# Nanobody substitutions against a DUF2203 family protein

The starting design was a nanobody (VHH) set against a helix and neighbouring loops of a DUF2203 family protein from Chloroflexota. Every structure and binding outcome here was computed, not measured.

Target sequence: METRYFSVEEANELLADIEPLMERLLERRTKVVESRQQIYQLLAAGNSDFGGPAASELAQDFMVIERLARKIRSHGCIIKDLNNGLVDFLSKRDGREIYLCWRYGEPRVEFFHELHMGFKGRQHI

Starting nanobody: DVQLQASGGGSVQAGGSLRLSCVASQNISSFLVVGWYRQVPGSQRERVALINSDSPTIAGSVEGRFTISRDNAKNSIYLQMNNLKPEDSAVYYCRALLDGFYWGQGTQVTVSS

Here is the predicted structure of the unmutated complex.
């Protein structure tokens, strides 16, 4: 397997596919958080009806999230933070490896960071 | 829990302008993304505009006519709608991302020819 490097242009072209998938993933994740809170409240109140539809929907939601995440990763990018919709693309800048960095809600790929720095260390391209 | 209150909808003639406001129950600087969506009865909600910090993304169908902005001092997010067309008639919703997505109540926009 060869390491794939992305140009800024290539990463931005992929956003047309990745952004809608990430939005759907984050929407489904919201349902998971809500469902977990509902189940927790039922258990805290001593209610024995915690299995049924709520637990089944939670399991299905996790499966959908995993499927969406796999689709995003199939483009060759890395999901760094599912909670904040953070995606990195391996790239090169001035002969060294860097990550092009995109977060859900940003209109385009405009940032990069050194491999060891992460989101907080990112700079404008 | 996050609460969003949208307002500023109404009736306007084609070519007119409206400004929608969305006031948050907590400091909007803590939101990762805020945006506006609209829905015509029988259709799915469609995204109109998003803003991450000061970086807006506008849907192609309204590009050049709509602007999204935020005012941290007033804890508000705005959608300025200019040159309105009858096809812009819809219920408009604001949405914010923090630890999940939160929706505001809808505000009706009606554009008459």
């Amino acid at each position: 397997m060869e390491t794939r490097y992305f140009s800024v242009e290539e990463a931005n072209e992929l956003l047309a596919d990745i952004e809608p998938l990430m939005e759907r993933l984050l929407e489904r994740r919201t349902k998971v958080v809500e469902s977990r809170q509902q189940i927790y409240q039922l258990l805290a109140a001593g209610n024995s009806d915690f299995g049924g539809p709520a637990a089944s929907e939670l399991a299905q939601d996790f499966m959908v999230i995993e499927r969406l995440a796999r689709k995003i990763r199939s483009h060759g990018c890395i999901i760094k933070d599912l909670n904040n919709g953070l995606v990195d693309f391996l790239s090169k800048r001035d002969g060294r490896e860097i990550y092009l960095c995109w977060r859900y809600g940003e209109p385009r790929v405009e940032f990069f960071h050194e491999l060891h720095m992460g989101f907080k260390g990112r700079q404008h391209i | 829990d996050v609460q969003l209150q949208a307002s500023g909808g109404g009736s306007v003639q084609a070519g007119g302008s409206l400004r929608l406001s969305c006031v948050a129950s907590q400091n909007i600087s803590s939101f990762l993304v805020v945006g506006w969506y609209r829905q015509v009865p029988g259709s799915q909600r469609e995204r109109v505009a998003l803003i991450n910090s000061d970086s807006p993304t506008i849907a192609g169908s309204v590009e050049g006519r709509f602007t999204i902005s935020r005012d941290n001092a007033k804890n508000s997010i705005y959608l300025q709608m200019n040159n309105l067309k009858p096809e812009d008639s819809a219920v408009y919703y604001c949405r914010a991302l923090l630890d999940g997505f939160y929706w505001g109540q809808g505000t009706q926009v009606t554009v008459s020819s």

Residues are numbered sequentially along each chain, without an antibody scheme. The nanobody's CDR3 and framework residues Tyr37 and Arg47 faced the acidic target helix carrying Glu19, Glu23 and Glu27. CDR1 and CDR2 met the target's Asn84 and the stretch from Arg103 to Pro107. Each round tested one nanobody substitution against the parent sequence, the best design up to that point.

## Round 1: Phe101His

Phe101, in CDR3, rested against the target's Leu26, Glu27 and Tyr104, and its backbone hydrogen-bonded to Thr30. Relative to the parent sequence, histidine was predicted to disfavor complex formation, and was dropped. The variant could not be placed reliably. A smaller, more polar ring probably suited Leu26 and Tyr104 less well.

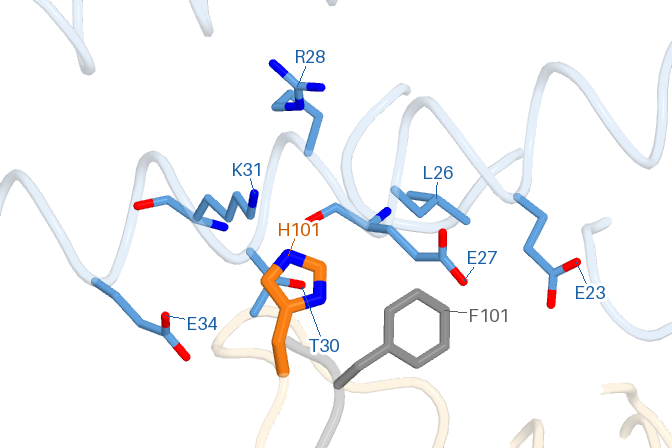
Phe101His laid onto the parent pose near target Leu26, Glu27 and Thr30, with the old side chain gray, the new one orange and target residues blue. Here and below, any dashes link polar atoms that lie close in one sampled model; only those that persist from model to model count as bonds in the text.

## Round 2: Asn52Thr

Asn52, in CDR2, hydrogen-bonded to the target's Arg103 and the backbone of Tyr104, and touched Gly105. As a result of Asn52Thr, predicted affinity decreased, so asparagine stayed. No dependable pose emerged, but the shorter, branched threonine may have been unable to reproduce the amide's fit.

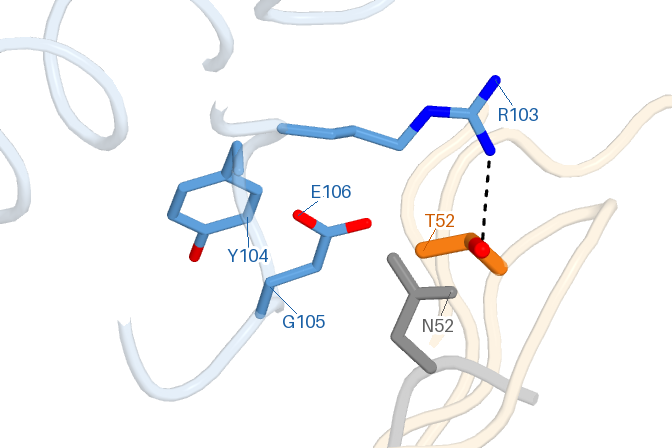
Asn52Thr beside target Arg103, Tyr104 and Gly105.

## Round 3: Gly100Arg

Gly100, in CDR3, only grazed the target's Thr30. With arginine there, modelled binding went up, and the substitution was carried forward.

Arg100 lay against target Glu27, and the pose shifted. Nanobody Leu50 reached target Gly105, while Asn52 and Ser53 gained hydrogen bonds to target Asn84. Nanobody Leu32, Val33 and Tyr37 lost contact with target Asn84, Gly105 and Glu23, respectively. A long side chain reaching the helix may have helped, though the rearrangement obscured the cause.

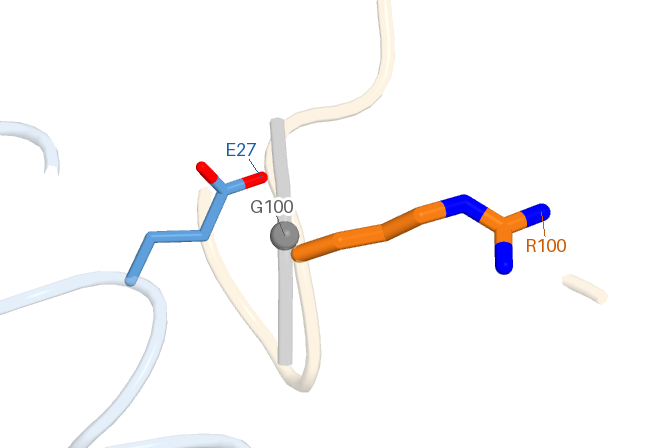
Gly100Arg near target Glu27, with the old binder laid onto the new pose.

## Round 4: Asp99Gly

Asp99, in CDR3, brushed the target's Glu27, Thr30, Lys31 and Glu34. Glycine seemed to favor the modelled complex, and joined the parent sequence. Its backbone hydrogen-bonded to target Thr30, although nanobody Ser53 lost its bond to target Asn84. Removing a negative charge near glutamates probably eased repulsion, and glycine's flexibility may have let the loop settle closer.

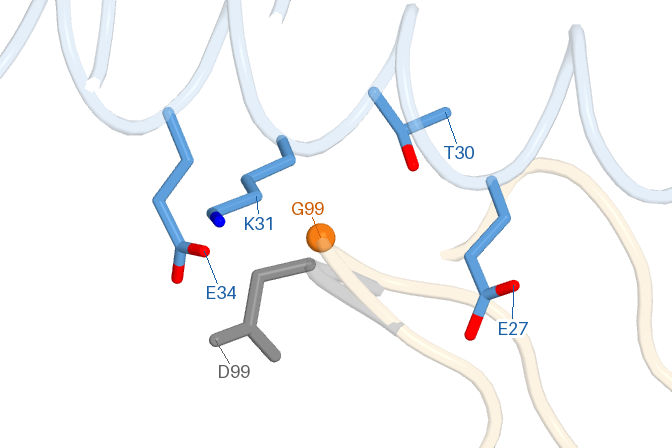
Asp99Gly beside target Glu27, Thr30, Lys31 and Glu34.

## Round 5: Asn52Asp

Asn52 now hydrogen-bonded to the backbone of target Asn84 and Tyr104. With aspartate, predicted affinity fell sharply, and the parent was kept. The variant's placement was uncertain. Aspartate has nearly asparagine's shape, but it is charged and cannot donate side-chain hydrogen bonds to backbone carbonyls, which may explain the loss.

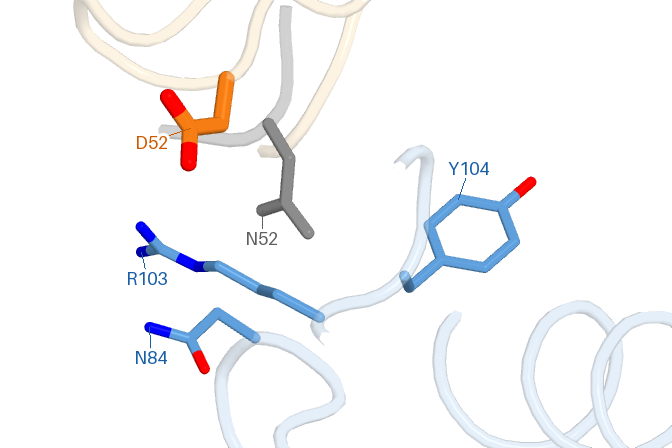
Asn52Asp laid onto the parent pose near target Asn84, Arg103 and Tyr104.

## Round 6: Leu97Arg

Leu97, in CDR3, sat against the target's Leu26, Glu27 and Thr30. Under Leu97Arg, computed binding went down steeply, so leucine remained. No trustworthy pose was found. Despite the nearby glutamate, a charged group was probably costly to bury beside Leu26.

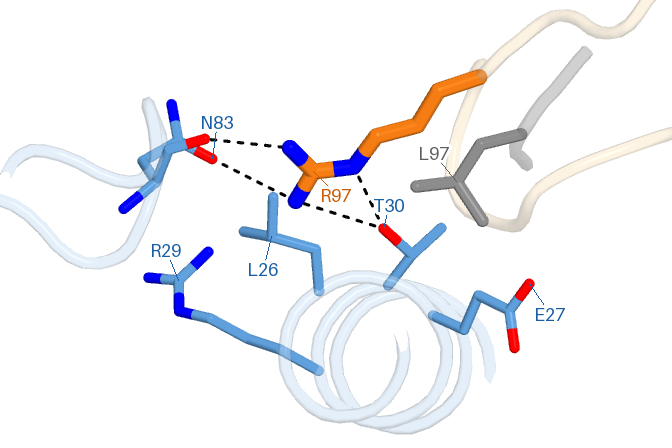
Leu97Arg near target Leu26, Glu27, Thr30 and Asn83.

## Round 7: Leu97Asp

Aspartate next replaced the same leucine, which lay on target Leu26, Glu27 and Thr30. It was predicted to strongly disfavor complex formation and was discarded, again without a reliable pose. The failure of both charges suggested a need for nonpolar surface, and aspartate may also have repelled Glu27.

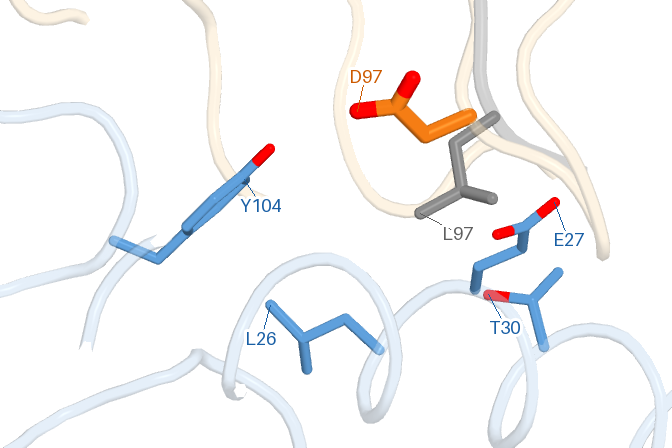
Leu97Asp near target Leu26, Glu27, Thr30 and Tyr104.

## Round 8: Leu97Ile

This round exchanged Leu97, still against target Leu26, Glu27 and Thr30, for its isomer. Expected affinity decreased greatly, and the parent stood. The pose was unresolved, but hydrophobicity alone was evidently insufficient. Isoleucine branches closer to the backbone and may have fitted poorly.

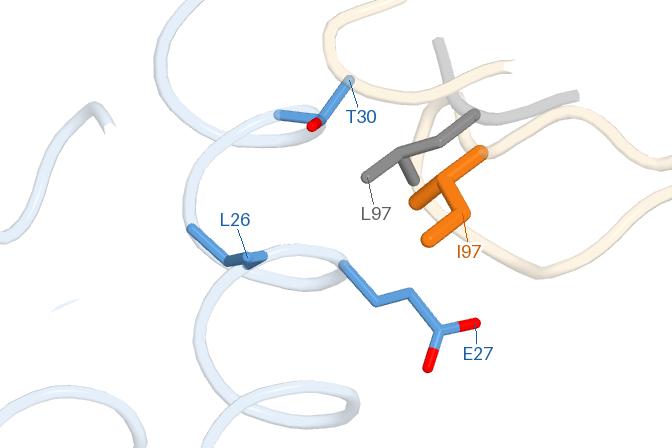
Leu97Ile beside target Leu26, Glu27 and Thr30.

## Round 9: Ser55Phe

Ser55, in CDR2, hydrogen-bonded to the target's Arg103. With phenylalanine, predicted binding went down, so serine was retained. The ring contacted target Arg103 and Phe119, and nanobody Ser53 regained its bond to target Asn84. These gains apparently did not repay the loss of a small polar residue and its hydrogen bond.

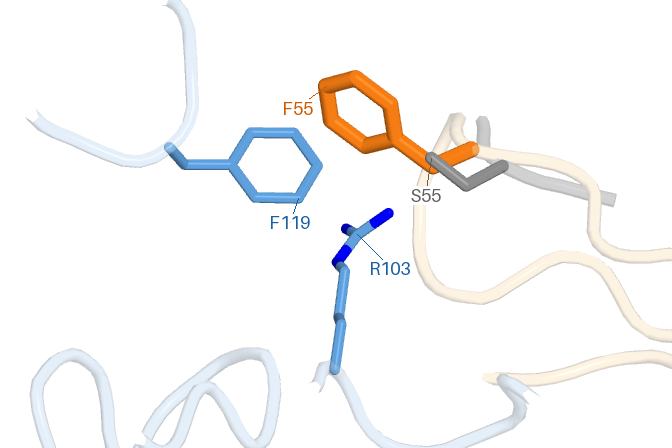
Ser55Phe with target Arg103 and Phe119.

## Round 10: Leu97Phe

Phenylalanine took the place of Leu97 and its contacts with target Leu26, Glu27 and Thr30. Relative to the parent sequence, it was predicted to favor complex formation, and was adopted.

The pose shifted, with Phe97 nestled among target Leu26, Asn83, Asn84 and Tyr104. Nanobody Leu32 moved from target Thr30 to Arg103, while Val33 and Tyr37 recovered their contacts with target Gly105 and Glu23. Nanobody Arg47 lost a hydrogen bond to target Tyr104, and Leu50 left target Gly105. A flat, uncharged ring probably bridged helix and loops in a way the other side chains could not.

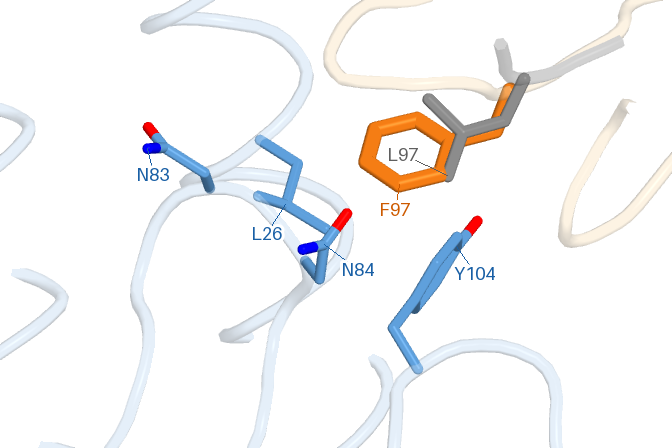
Leu97Phe among target Leu26, Asn83, Asn84 and Tyr104, with the old binder laid onto the new pose.

## Round 11: Asp54Arg

Asp54, in CDR2, had no consistent contact with the target. As a result of Asp54Arg, computed affinity decreased, and aspartate stayed. Arg54 reached target Phe111, so the contacts did not explain the decline.

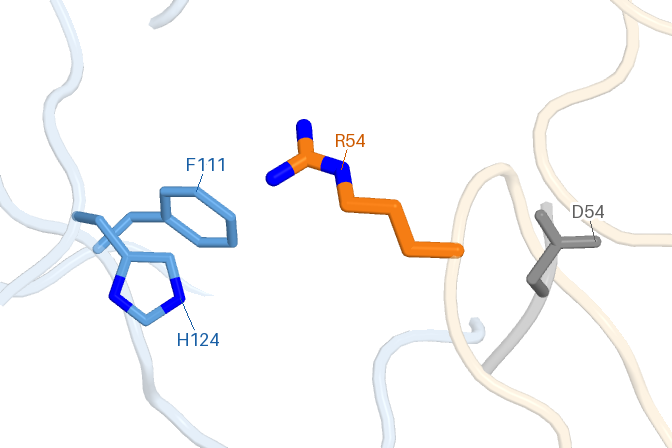
Asp54Arg near target Phe111 and His124.

## Round 12: Arg100Leu

Arg100 now lay against the target's Thr30 and formed a salt bridge with Glu34. With leucine, predicted binding stayed about the same, and the parent kept arginine. Leu100 touched target Thr30 and Val33, while nanobody Phe101 stopped packing against Thr30. Nonpolar contact seemed to compensate for the salt bridge, suggesting that reaching the helix mattered more than charge.

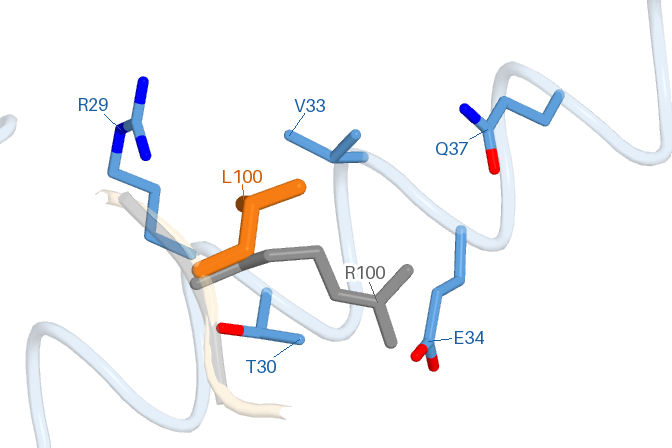
Arg100Leu beside target Thr30, Val33 and Glu34.

## Round 13: Phe101Trp

Phe101 covered the target's Leu26, Glu27, Thr30 and Tyr104, with its backbone bonded to Thr30. Tryptophan seemed to disfavor the modelled complex heavily and was rejected. It gave no dependable pose. Together with the histidine result, this suggested a site closely matched to phenylalanine's size and nonpolar character.

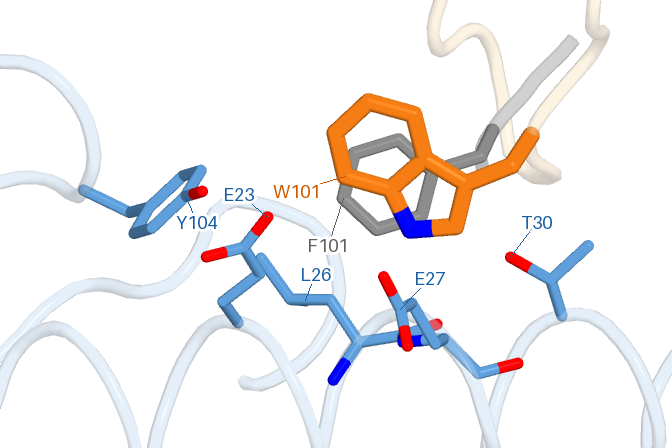
Phe101Trp near target Leu26, Glu27, Thr30 and Tyr104.

## Round 14: Asn52Phe

By this stage, Asn52 simply rested against the target's Gly105. With phenylalanine, predicted affinity dropped sharply, so asparagine remained. The variant could not be positioned with confidence. The ring may have crowded the target loop, and the results at this position together pointed to a small, neutral amide.

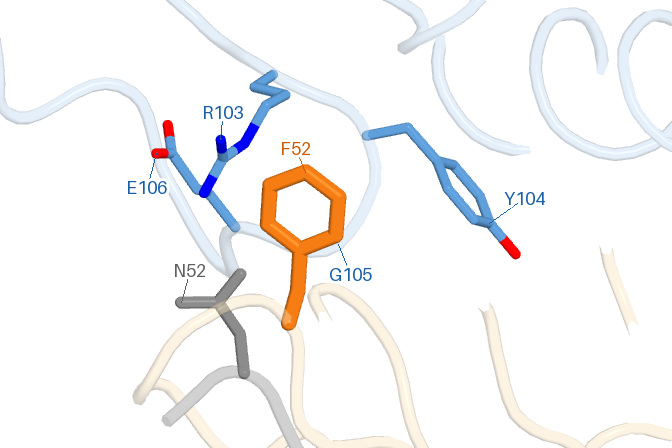
Asn52Phe laid onto the parent pose near target Arg103, Tyr104, Gly105 and Glu106.

## Round 15: Leu32Asn

Leu32, in CDR1, leaned on the target's Asn84 and Arg103. With asparagine, computed binding went up, and the substitution was carried forward. Asn32 kept the Arg103 contact and hydrogen-bonded to the backbone of target Asn84 and Tyr104. Nanobody Asn52 also gained contact with target Glu106 and Pro107. The amide probably satisfied backbone groups that leucine could only cover.

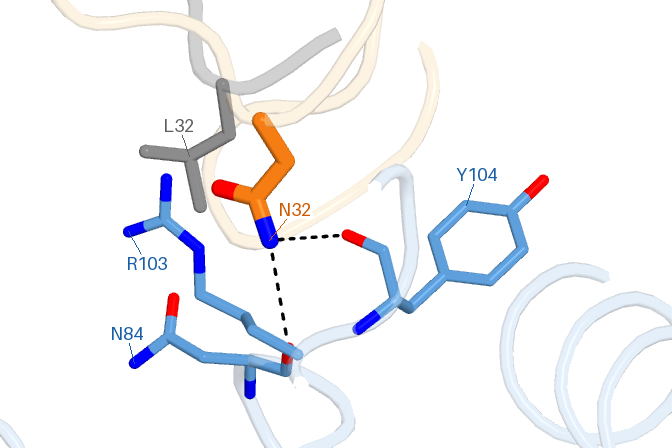
Leu32Asn with target Asn84, Arg103 and Tyr104.

## Round 16: Val33Asn

Val33, in CDR1, sat against the target's Tyr104 and Gly105. Asparagine was predicted to strongly disfavor complex formation, and valine was kept.

Asn33 touched and hydrogen-bonded to Tyr104 but no longer met Gly105. Nanobody Asn32 and Asn52 lost contact with target Arg103 and Glu106, respectively, and Arg47 lost its salt bridge to target Glu19. Valine's compact nonpolar shape probably seated this region better than an added hydrogen bond could.

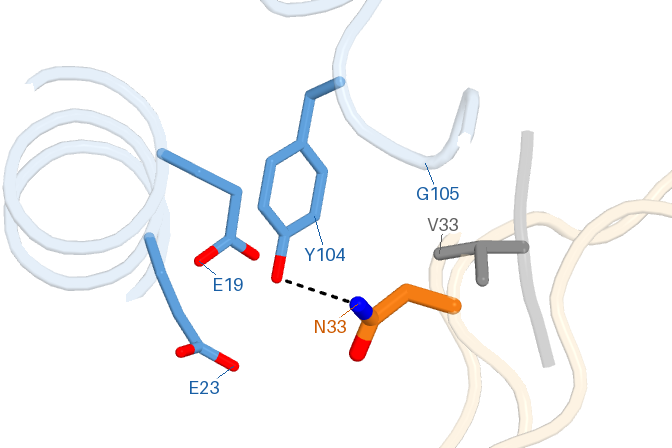
Val33Asn near target Glu19, Glu23, Tyr104 and Gly105.

## The final design and what the target favors

The best design combined Leu32Asn, Leu97Phe, Asp99Gly and Gly100Arg. It was predicted to bind far better than the starting nanobody, with a confidently modelled interface.

Final nanobody: DVQLQASGGGSVQAGGSLRLSCVASQNISSFNVVGWYRQVPGSQRERVALINSDSPTIAGSVEGRFTISRDNAKNSIYLQMNNLKPEDSAVYYCRAFLGRFYWGQGTQVTVSS

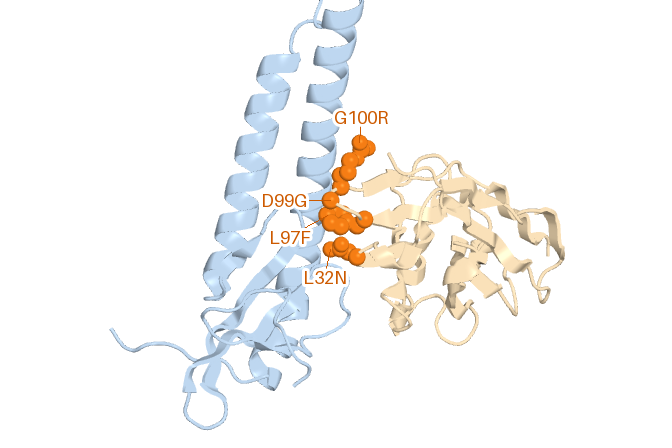
The final complex, with the target pale blue, the binder pale orange and side chains that differ from the start as orange spheres.

The predictions favored a nonpolar centre, with phenylalanines at nanobody positions 97 and 101 against target Leu26 and Tyr104, and Val33 against target Tyr104 and Gly105. Along the target's loops, they favored neutral amides at nanobody positions 32 and 52, and serine over phenylalanine at 55. Beside the helix, glycine was preferred to aspartate at 99, while either arginine or leucine served at 100. Nanobody Arg47, Arg95 and Tyr37 supplied salt bridges and hydrogen bonding to the target's acidic patch of Glu19, Glu23 and Glu27, though none of them was varied.

The predictions argued against charged residues or isoleucine at nanobody position 97, histidine or tryptophan at 101, asparagine at 33, and threonine, aspartate or phenylalanine at 52. They also disfavored larger side chains at 54 and 55, even when these reached new target surface.